# Editing an antibody Fv against a BolA-like protein

The target, a BolA-like protein from Filarioidea: MNVTLQKKLEMALKPTHLSVEDFSDGCGLKFRLVIVSDSFDNKTTLASHRLVYDVLKEEMQAIHALEIKTYTPEKWNAIDESEKTKTVY

The starting Fv: VH: QVQLVESGGGVVQPGRSLRLSCAASGFTISSYDIHWVRQAPGKGLEWVALISYKGSRKYYADSVKGRFTISRDNSKNTVYLQVNTLRAEDTALYYCARERPGEYTLGGSNFDYWGQGTLVTVSS VL: QSVLTQPPSVSAAPGQMVTISCSGSSSIDEFYLFSWYQHLPGTAPKLLIYDNSNRPSGIPDRFSGSKSGTSVTLGITGLQTGDEADYYCGTYYSITQPLVFGGGTKLTVL

Predicted starting complex, target first:
Amino acid sequence: MNVTLQKKLEMALKPTHLSVEDFSDGCGLKFRLVIVSDSFDNKTTLASHRLVYDVLKEEMQAIHALEIKTYTPEKWNAIDESEKTKTVY
Amino acid sequence: QVQLVESGGGVVQPGRSLRLSCAASGFTISSYDIHWVRQAPGKGLEWVALISYKGSRKYYADSVKGRFTISRDNSKNTVYLQVNTLRAEDTALYYCARERPGEYTLGGSNFDYWGQGTLVTVSS
Amino acid sequence: QSVLTQPPSVSAAPGQMVTISCSGSSSIDEFYLFSWYQHLPGTAPKLLIYDNSNRPSGIPDRFSGSKSGTSVTLGITGLQTGDEADYYCGTYYSITQPLVFGGGTKLTVL
């Protein structure tokens, strides 16, 4: 599942940074995503997340929880390094 | 009309350099990812390099990494490929190609417009 | 081995039908999308099919694309002498190499 998420997101969104963290438990599959892409230019957070859900629509049938952070490269380069270390994975 | 025109090819000795140009007309190159693709004599198409529309992504085929550098000058509506330390196996017709645009890209990369190519011949 | 494998050549008479296959290696996932390019001698390559089966504007419907697993097929019906060309499949490969091409298939119209 993790590799499939990574490949689909890479193909569709062409990120400059991508982190896929698996934190699944007994309740089901759970993932945290950090995605840095020009595909999010001039998009609201809601529109950016919808784009991610559309890319992963088949996988969402099996995923219990998905946490998403989306950035443009410009926004990503401007954020505090401590905030970046919270999103490693 | 949408058009891409490559230039800067020529005959050079191994170890020399050339700068290839890809001039766009009929569209604004700063809105598009641009790729270089080459075809060696009697061979198929080989992807070489890309530069994304903002320049945030620059990638190269393993066969050219460290020797080729892609850049763009949006004020001239042009993309460049600096081809350094040329080898005999770099002999090819070099095309630039525009990646098909999309606000929502669930598809893979594909190239809707190509130039006619510029020939690079590396011979001793 | 090649990531995408195509037959080196195919041939058929004018008016007939041909198919050109393109098989992905194990490094290609079933969800990858394929494109087809026509390369006529002395011209720029031309996009025929994108996203497995879609035709760009201006491409006649006698060109078709289909996919089964990691293998795709270009179909050409009503062959014309002007269809004599090299045909390449292409697909996504990786974030650092976003496109890979097959070796090409030479179509001869006899």

H: and L: mark the antibody's heavy and light chains, each numbered sequentially; unprefixed residues belong to the target. Nothing here was made or tested, so structures and outcomes alike are predictions.

The site includes a helical stretch carrying Lys7, Lys8, Glu10 and Met11, followed by Lys14 and Thr16. Asp38, Ser39, Asp41 and Leu51 extend it. Initially, the light chain covers the helical stretch, CDR-H2 faces Thr16 and the aspartates, and CDR-H3 reaches Lys14, Leu51 and Val55.

## Round 1: H:R57S + L:Y32R

This pair leaves a much weaker predicted binder, with no reliable pose. H:Arg57 in CDR-H2 lies against Lys14 and Thr16 and hydrogen-bonds to the Lys14 backbone. Serine may be too short for that, while arginine at L:32 in CDR-L1 could repel nearby Lys7.

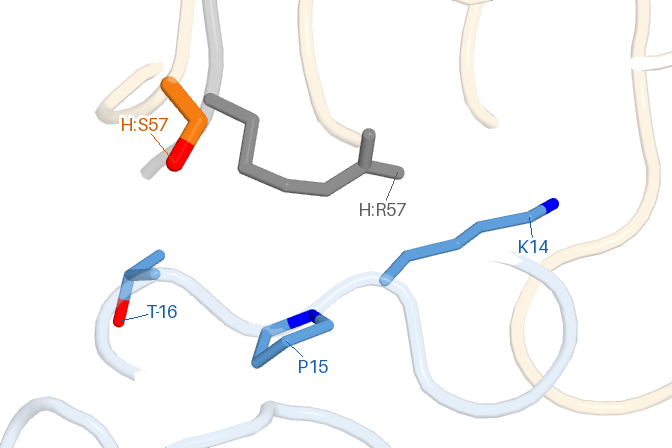
H:R57S overlaid on the earlier pose near Lys14, Pro15 and Thr16, with the old side chain gray, the new one orange and target residues blue. Only one of the repeated predictions is pictured each time, with dashes for its possible hydrogen bonds; the description keeps to bonds found in a majority of the models.

## Round 2: H:Y104F + H:G107S

The short version for these CDR-H3 edits: likely better binding, so both carry forward. H:Phe104 only grazes Leu51, where tyrosine sat snugly, and H:Ser107 brushes Met11 and Ala12. The benefit may be indirect, since L:Tyr32 now settles against Lys7 and L:Leu33 against Met11.

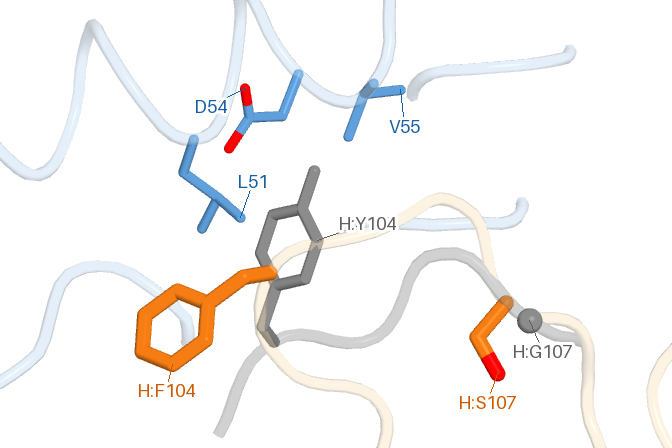
H:Y104F + H:G107S near Leu51, Asp54 and Val55.

## Round 3: H:E99A + L:Y92L

The way I see it, this pair is a large predicted loss, and no convincing pose emerges. Alanine cannot keep the salt bridge from H:Glu99 in CDR-H3 to Lys14. Leucine also replaces the CDR-L3 ring resting on Met11, so either edit could be responsible.

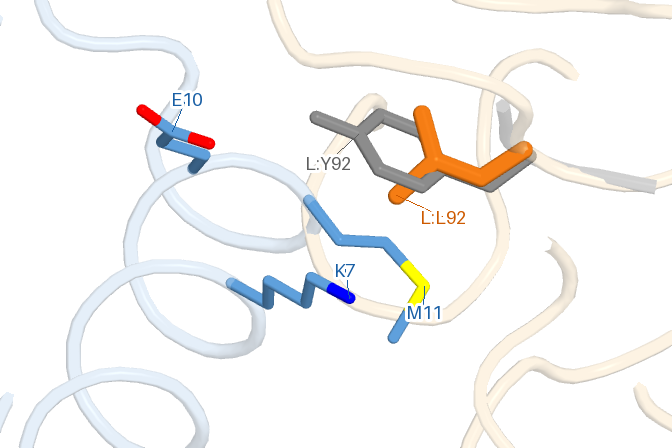
L:Y92L overlaid on the earlier pose near Lys7, Glu10 and Met11.

## Round 4: H:E103P + L:F31V

With these edits, predicted binding appears diminished. H:Pro103 meets Ser39, where glutamate had no lasting contact, but L:Val31 in CDR-L1 keeps Lys8 while losing Thr4 and Lys7. The L:Asp29 salt bridge to Lys7 and the H:Tyr53 hydrogen bond to Asp41 also disappear, and H:Leu106 trades Met11 for Asp54 and Val55.

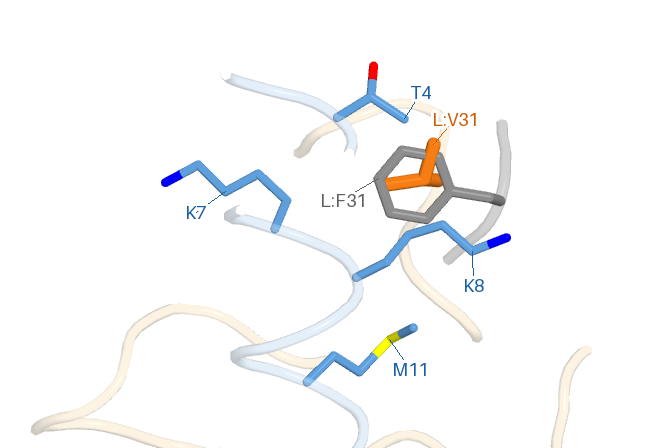
L:F31V near Thr4, Lys7, Lys8 and Met11.

## Round 5: L:F31V + L:L99A

All told, this variant is predicted to bind more strongly and becomes the best design so far. L:Val31 now touches Met11 as well as Lys8, L:Tyr32 reaches Met11, and L:Tyr92 hydrogen-bonds to Glu10. L:Leu33 leaves Met11, and the salt bridge and hydrogen bond lost in round 4 go here too.

L:99 in CDR-L3 makes no persistent target contact before or after. Since L:F31V appears in both rounds, its partner edit evidently matters, perhaps through loop shape.

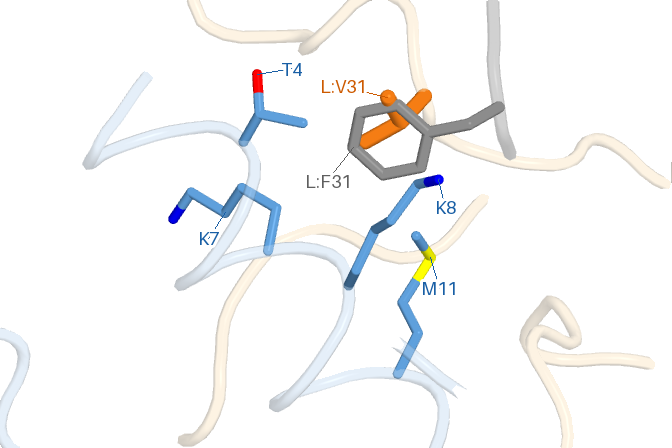
L:F31V beside Thr4, Lys7, Lys8 and Met11.

## Round 6: H:K54R + H:F104Y

The change seems to hurt predicted binding badly, leaving no trustworthy pose. H:Lys54 in CDR-H2 rests on Asp38 and pairs with Asp41; arginine keeps the charge but changes its reach and shape. Tyrosine at H:104 returns a hydroxyl to a ring that now lies against Ser39 and Leu51, where room may be limited.

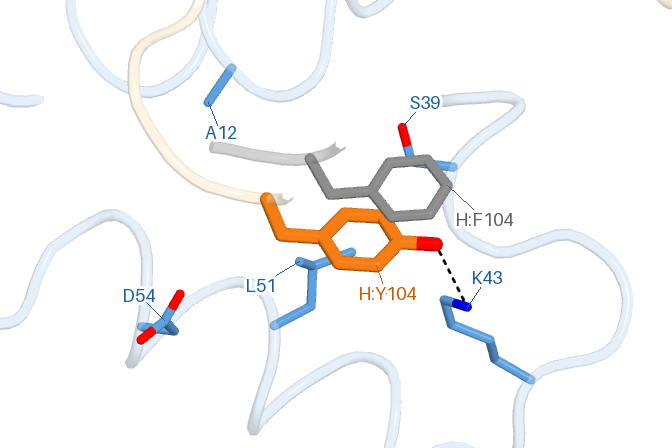
H:F104Y near Ala12, Ser39, Lys43, Leu51 and Asp54.

## Round 7: H:F104D + H:L106V

These edits leave a stronger predicted binder, and both are kept. H:Asp104 retains contact with Leu51 and hydrogen-bonds to Ser39, which phenylalanine's ring cannot do. H:Val106 covers Lys8 and Met11 just as leucine did. The new hydrogen bond is a plausible explanation, though neither edit is isolated.

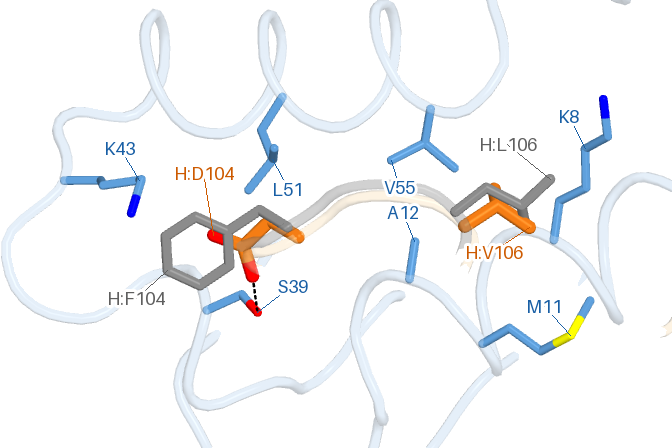
H:F104D + H:L106V among Lys8, Met11, Ala12, Ser39, Lys43, Leu51 and Val55.

## Round 8: H:V106F + H:S107E

The short version here: likely much worse binding, without a dependable pose. Phenylalanine may crowd Lys8 and Met11, where valine fits. Glutamate also puts a longer, charged side chain where serine skims the nonpolar Met11.

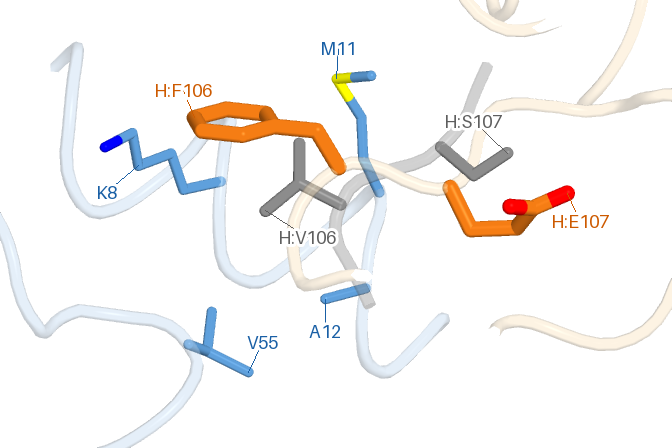
H:V106F + H:S107E near Lys8, Met11, Ala12 and Val55.

## Round 9: H:R57Y + H:V106A

As I read it, this is a large loss for predicted binding. H:Tyr57 keeps Thr16 but loses Lys14. H:Ala106 gives up Lys8 and only brushes Met11 and Ala12. Both thin out the packing, which probably contributes.

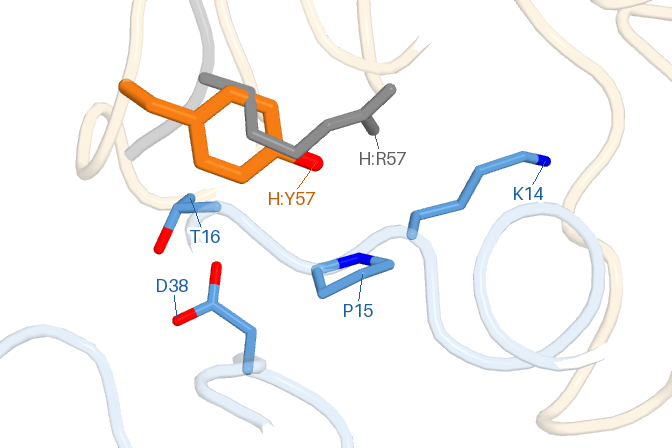
H:R57Y near Lys14, Pro15, Thr16 and Asp38.

## Round 10: H:D104Y + H:V106L

With this pair present, modelled binding appears sharply diminished, and the pose is uncertain. Both positions return to their larger starting residues. Leucine was accommodated in earlier improved designs, so I suspect the tyrosine, which replaces the compact hydrogen-bond partner of Ser39.

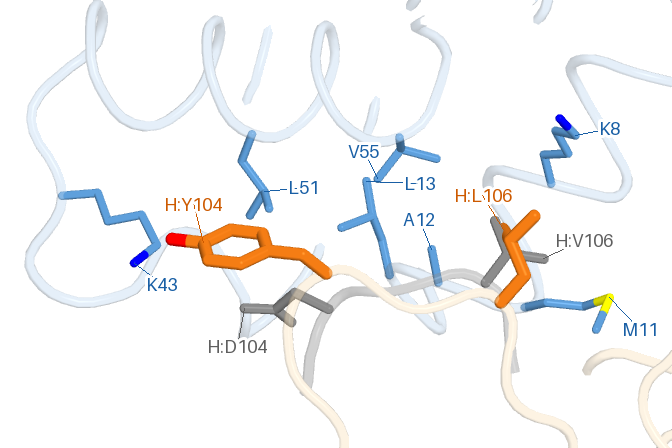
H:D104Y + H:V106L among Lys8, Met11, Ala12, Leu13, Lys43, Leu51 and Val55.

## Round 11: H:R57L + H:Y59L

Overall, this CDR-H2 variant is predicted to bind far more weakly, with no credible pose. Leucine lacks the reach and polar tip of the arginine spanning Lys14 and Thr16. The other edit removes a ring that lightly touches Pro15 and Thr16.

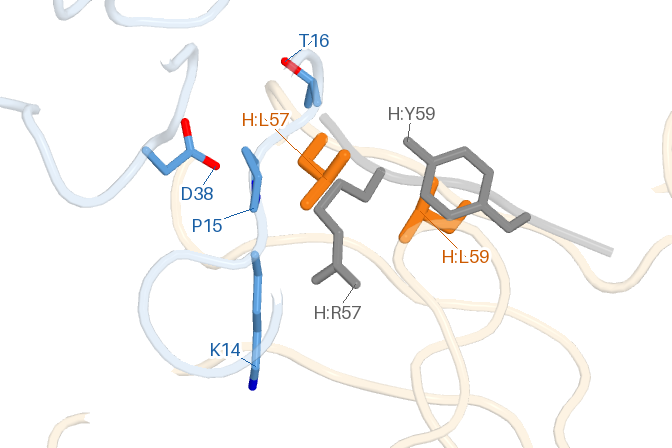
H:R57L + H:Y59L near Lys14, Pro15, Thr16 and Asp38.

## Round 12: H:Y53T + H:D104V

This change seems to hurt predicted binding. H:Thr53 in CDR-H2 loses the tyrosine's contact with Asp38. H:Val104 still meets Leu51, but its nonpolar side chain cannot hydrogen-bond to Ser39, suggesting that packing alone does less here.

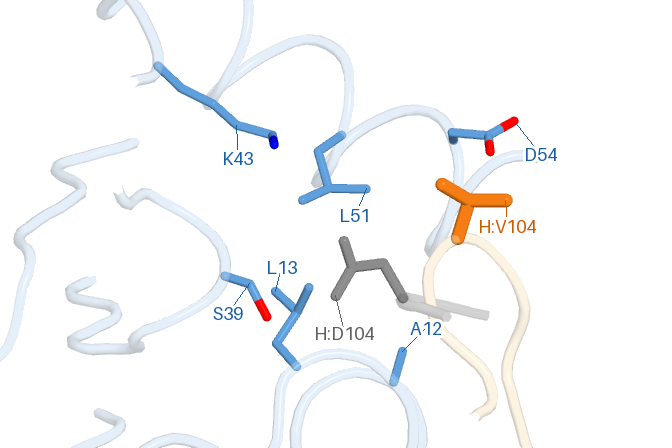
H:D104V near Ala12, Leu13, Ser39, Lys43, Leu51 and Asp54.

## Round 13: H:Y59G + H:S107Q

The pair leaves a far weaker binder in the prediction. H:Gly59 loses the light touch on Pro15 and Thr16, while H:Gln107 skims Met11 as serine did. Those small differences don't explain the drop; glycine may loosen CDR-H2.

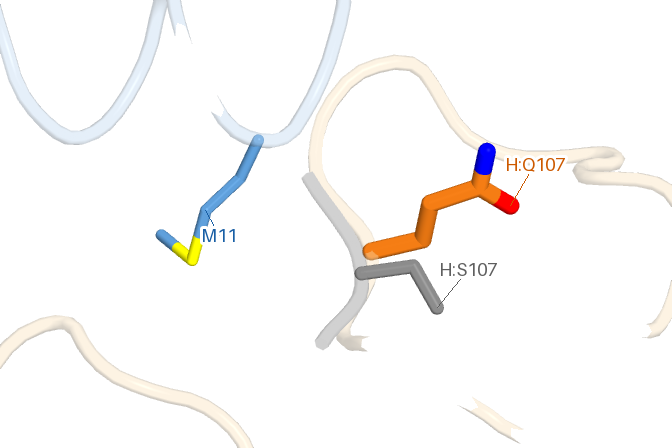
H:S107Q beside Met11.

## Round 14: H:E99Y + L:I95M

In short: likely much worse binding. H:Tyr99 packs against Lys14 and hydrogen-bonds to it, but cannot form the salt bridge. L:Met95 in CDR-L3 keeps Glu10 and adds Pro15. The pose moves, taking H:Asp104 off Ser39 and Leu51 and L:Val31 off Met11, which may outweigh the local gains.

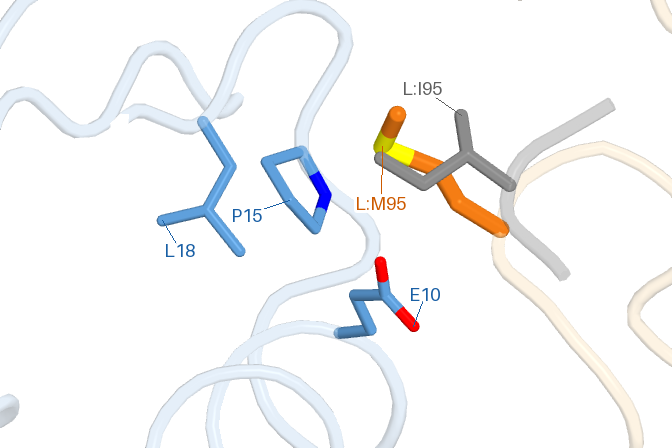
L:I95M near Glu10, Pro15 and Leu18.

## Round 15: H:Y59S + L:Y93N

To my eye, this is a major predicted loss. H:Ser59 no longer reaches Pro15 or Thr16. L:Asn93 in CDR-L3 makes a backbone hydrogen bond with Lys7, which tyrosine only grazed. The contacts leave the result unexplained, though either ring might support its own loop.

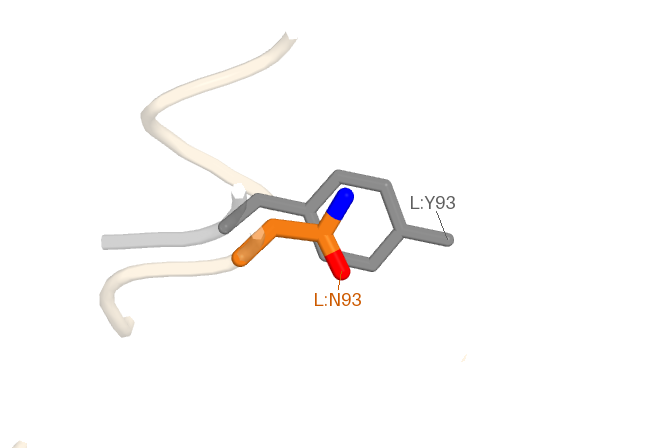
L:Y93N, with no target residue close enough to draw.

## Round 16: L:Y32D + L:S94R

With these edits in place, predicted binding appears greatly diminished. L:Asp32 forms a salt bridge with Lys7, which also gains polar contacts from L:Ser27 and L:Asp29. L:Arg94 in CDR-L3 only brushes Glu10, like serine before it. Meanwhile, both L:31 and L:32 lose Met11, so the added charge pairing may not repay the lost nonpolar cover.

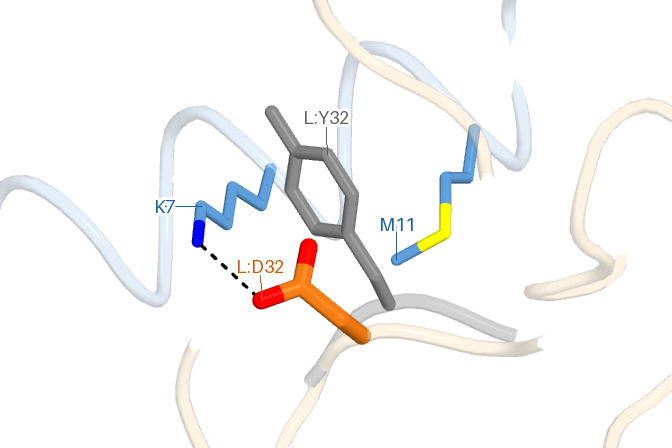
L:Y32D near Lys7 and Met11.

## Round 17: H:Y53E + L:D29Q

On balance, this variant is predicted to bind about the same and is not adopted. H:Glu53 loses Asp38, while L:Gln29 in CDR-L1 rests on Val3 as aspartate did. The ring at H:53 therefore looks dispensable, pointing toward H:D104V as the likelier problem in round 12.

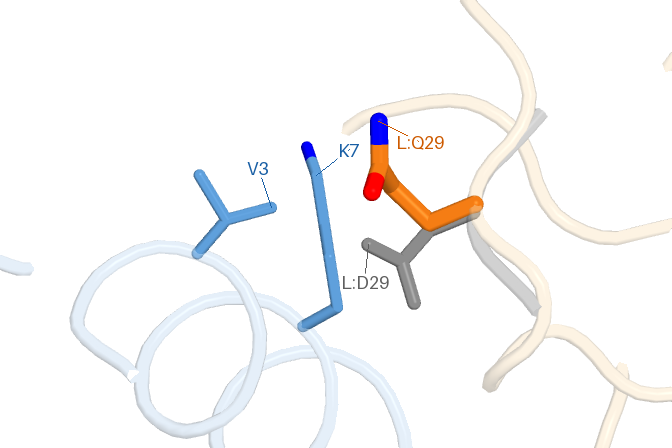
L:D29Q near Val3 and Lys7.

## Round 18: H:K54Y + L:S94Q

The change seems to hurt predicted binding severely, and no reliable pose remains. Tyrosine removes the positive charge beside Asp38 and Asp41, ruling out the salt bridge to Asp41. L:Ser94 only skims Glu10, so I suspect the heavy-chain edit more.

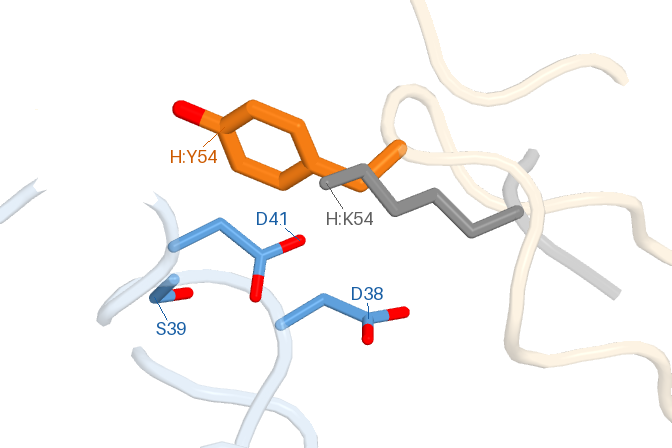
H:K54Y near Asp38, Ser39 and Asp41.

## What the predictions favor

The best design overall comes from round 7: VH: QVQLVESGGGVVQPGRSLRLSCAASGFTISSYDIHWVRQAPGKGLEWVALISYKGSRKYYADSVKGRFTISRDNSKNTVYLQVNTLRAEDTALYYCARERPGEDTVSGSNFDYWGQGTLVTVSS VL: QSVLTQPPSVSAAPGQMVTISCSGSSSIDEVYLFSWYQHLPGTAPKLLIYDNSNRPSGIPDRFSGSKSGTSVTLGITGLQTGDEADYYCGTYYSITQPAVFGGGTKLTVL

It differs from the start by H:Y104D + H:L106V + H:G107S + L:F31V + L:L99A. Its predicted binding is far better, and its modelled interface is confident.

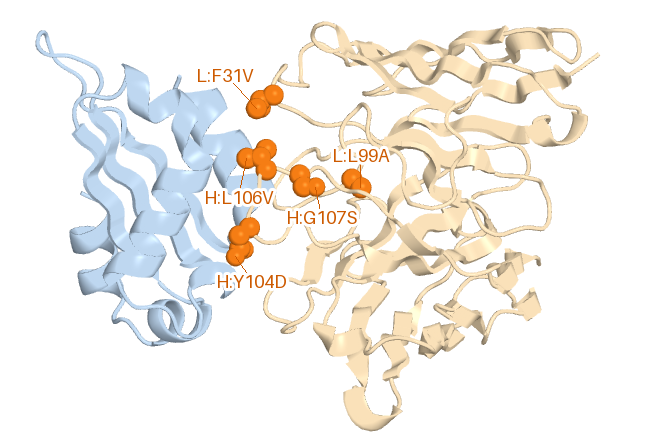
The final complex, with the target pale blue, the binder pale orange and side chains changed from the start as orange spheres.

The predictions favor nonpolar cover over Met11: compact valines at H:106 and L:31, which also meet Lys8, and tyrosines at L:32 and L:92, which also hydrogen-bond to Lys7 and Glu10, respectively. L:Ile95 adds packing on Glu10.

Around that patch, they favor H:Glu99 pairing with Lys14, H:Lys54 pairing with Asp41, and a short hydrogen-bond acceptor, H:Asp104, at Ser39. H:Ser56 hydrogen-bonds to Asp38, and the long H:Arg57 spans Lys14 and Thr16. H:53 and L:29 look more tolerant.

Because every edit came paired, the cautions are inferences. The predictions argue against disturbing the Lys14 and Asp41 salt bridges, trading Met11 coverage for extra charge pairs, putting phenylalanine or alanine at H:106, or enlarging H:Ser107. They also favor keeping H:Tyr59: it hardly meets the target, yet every variant replacing it fares far worse.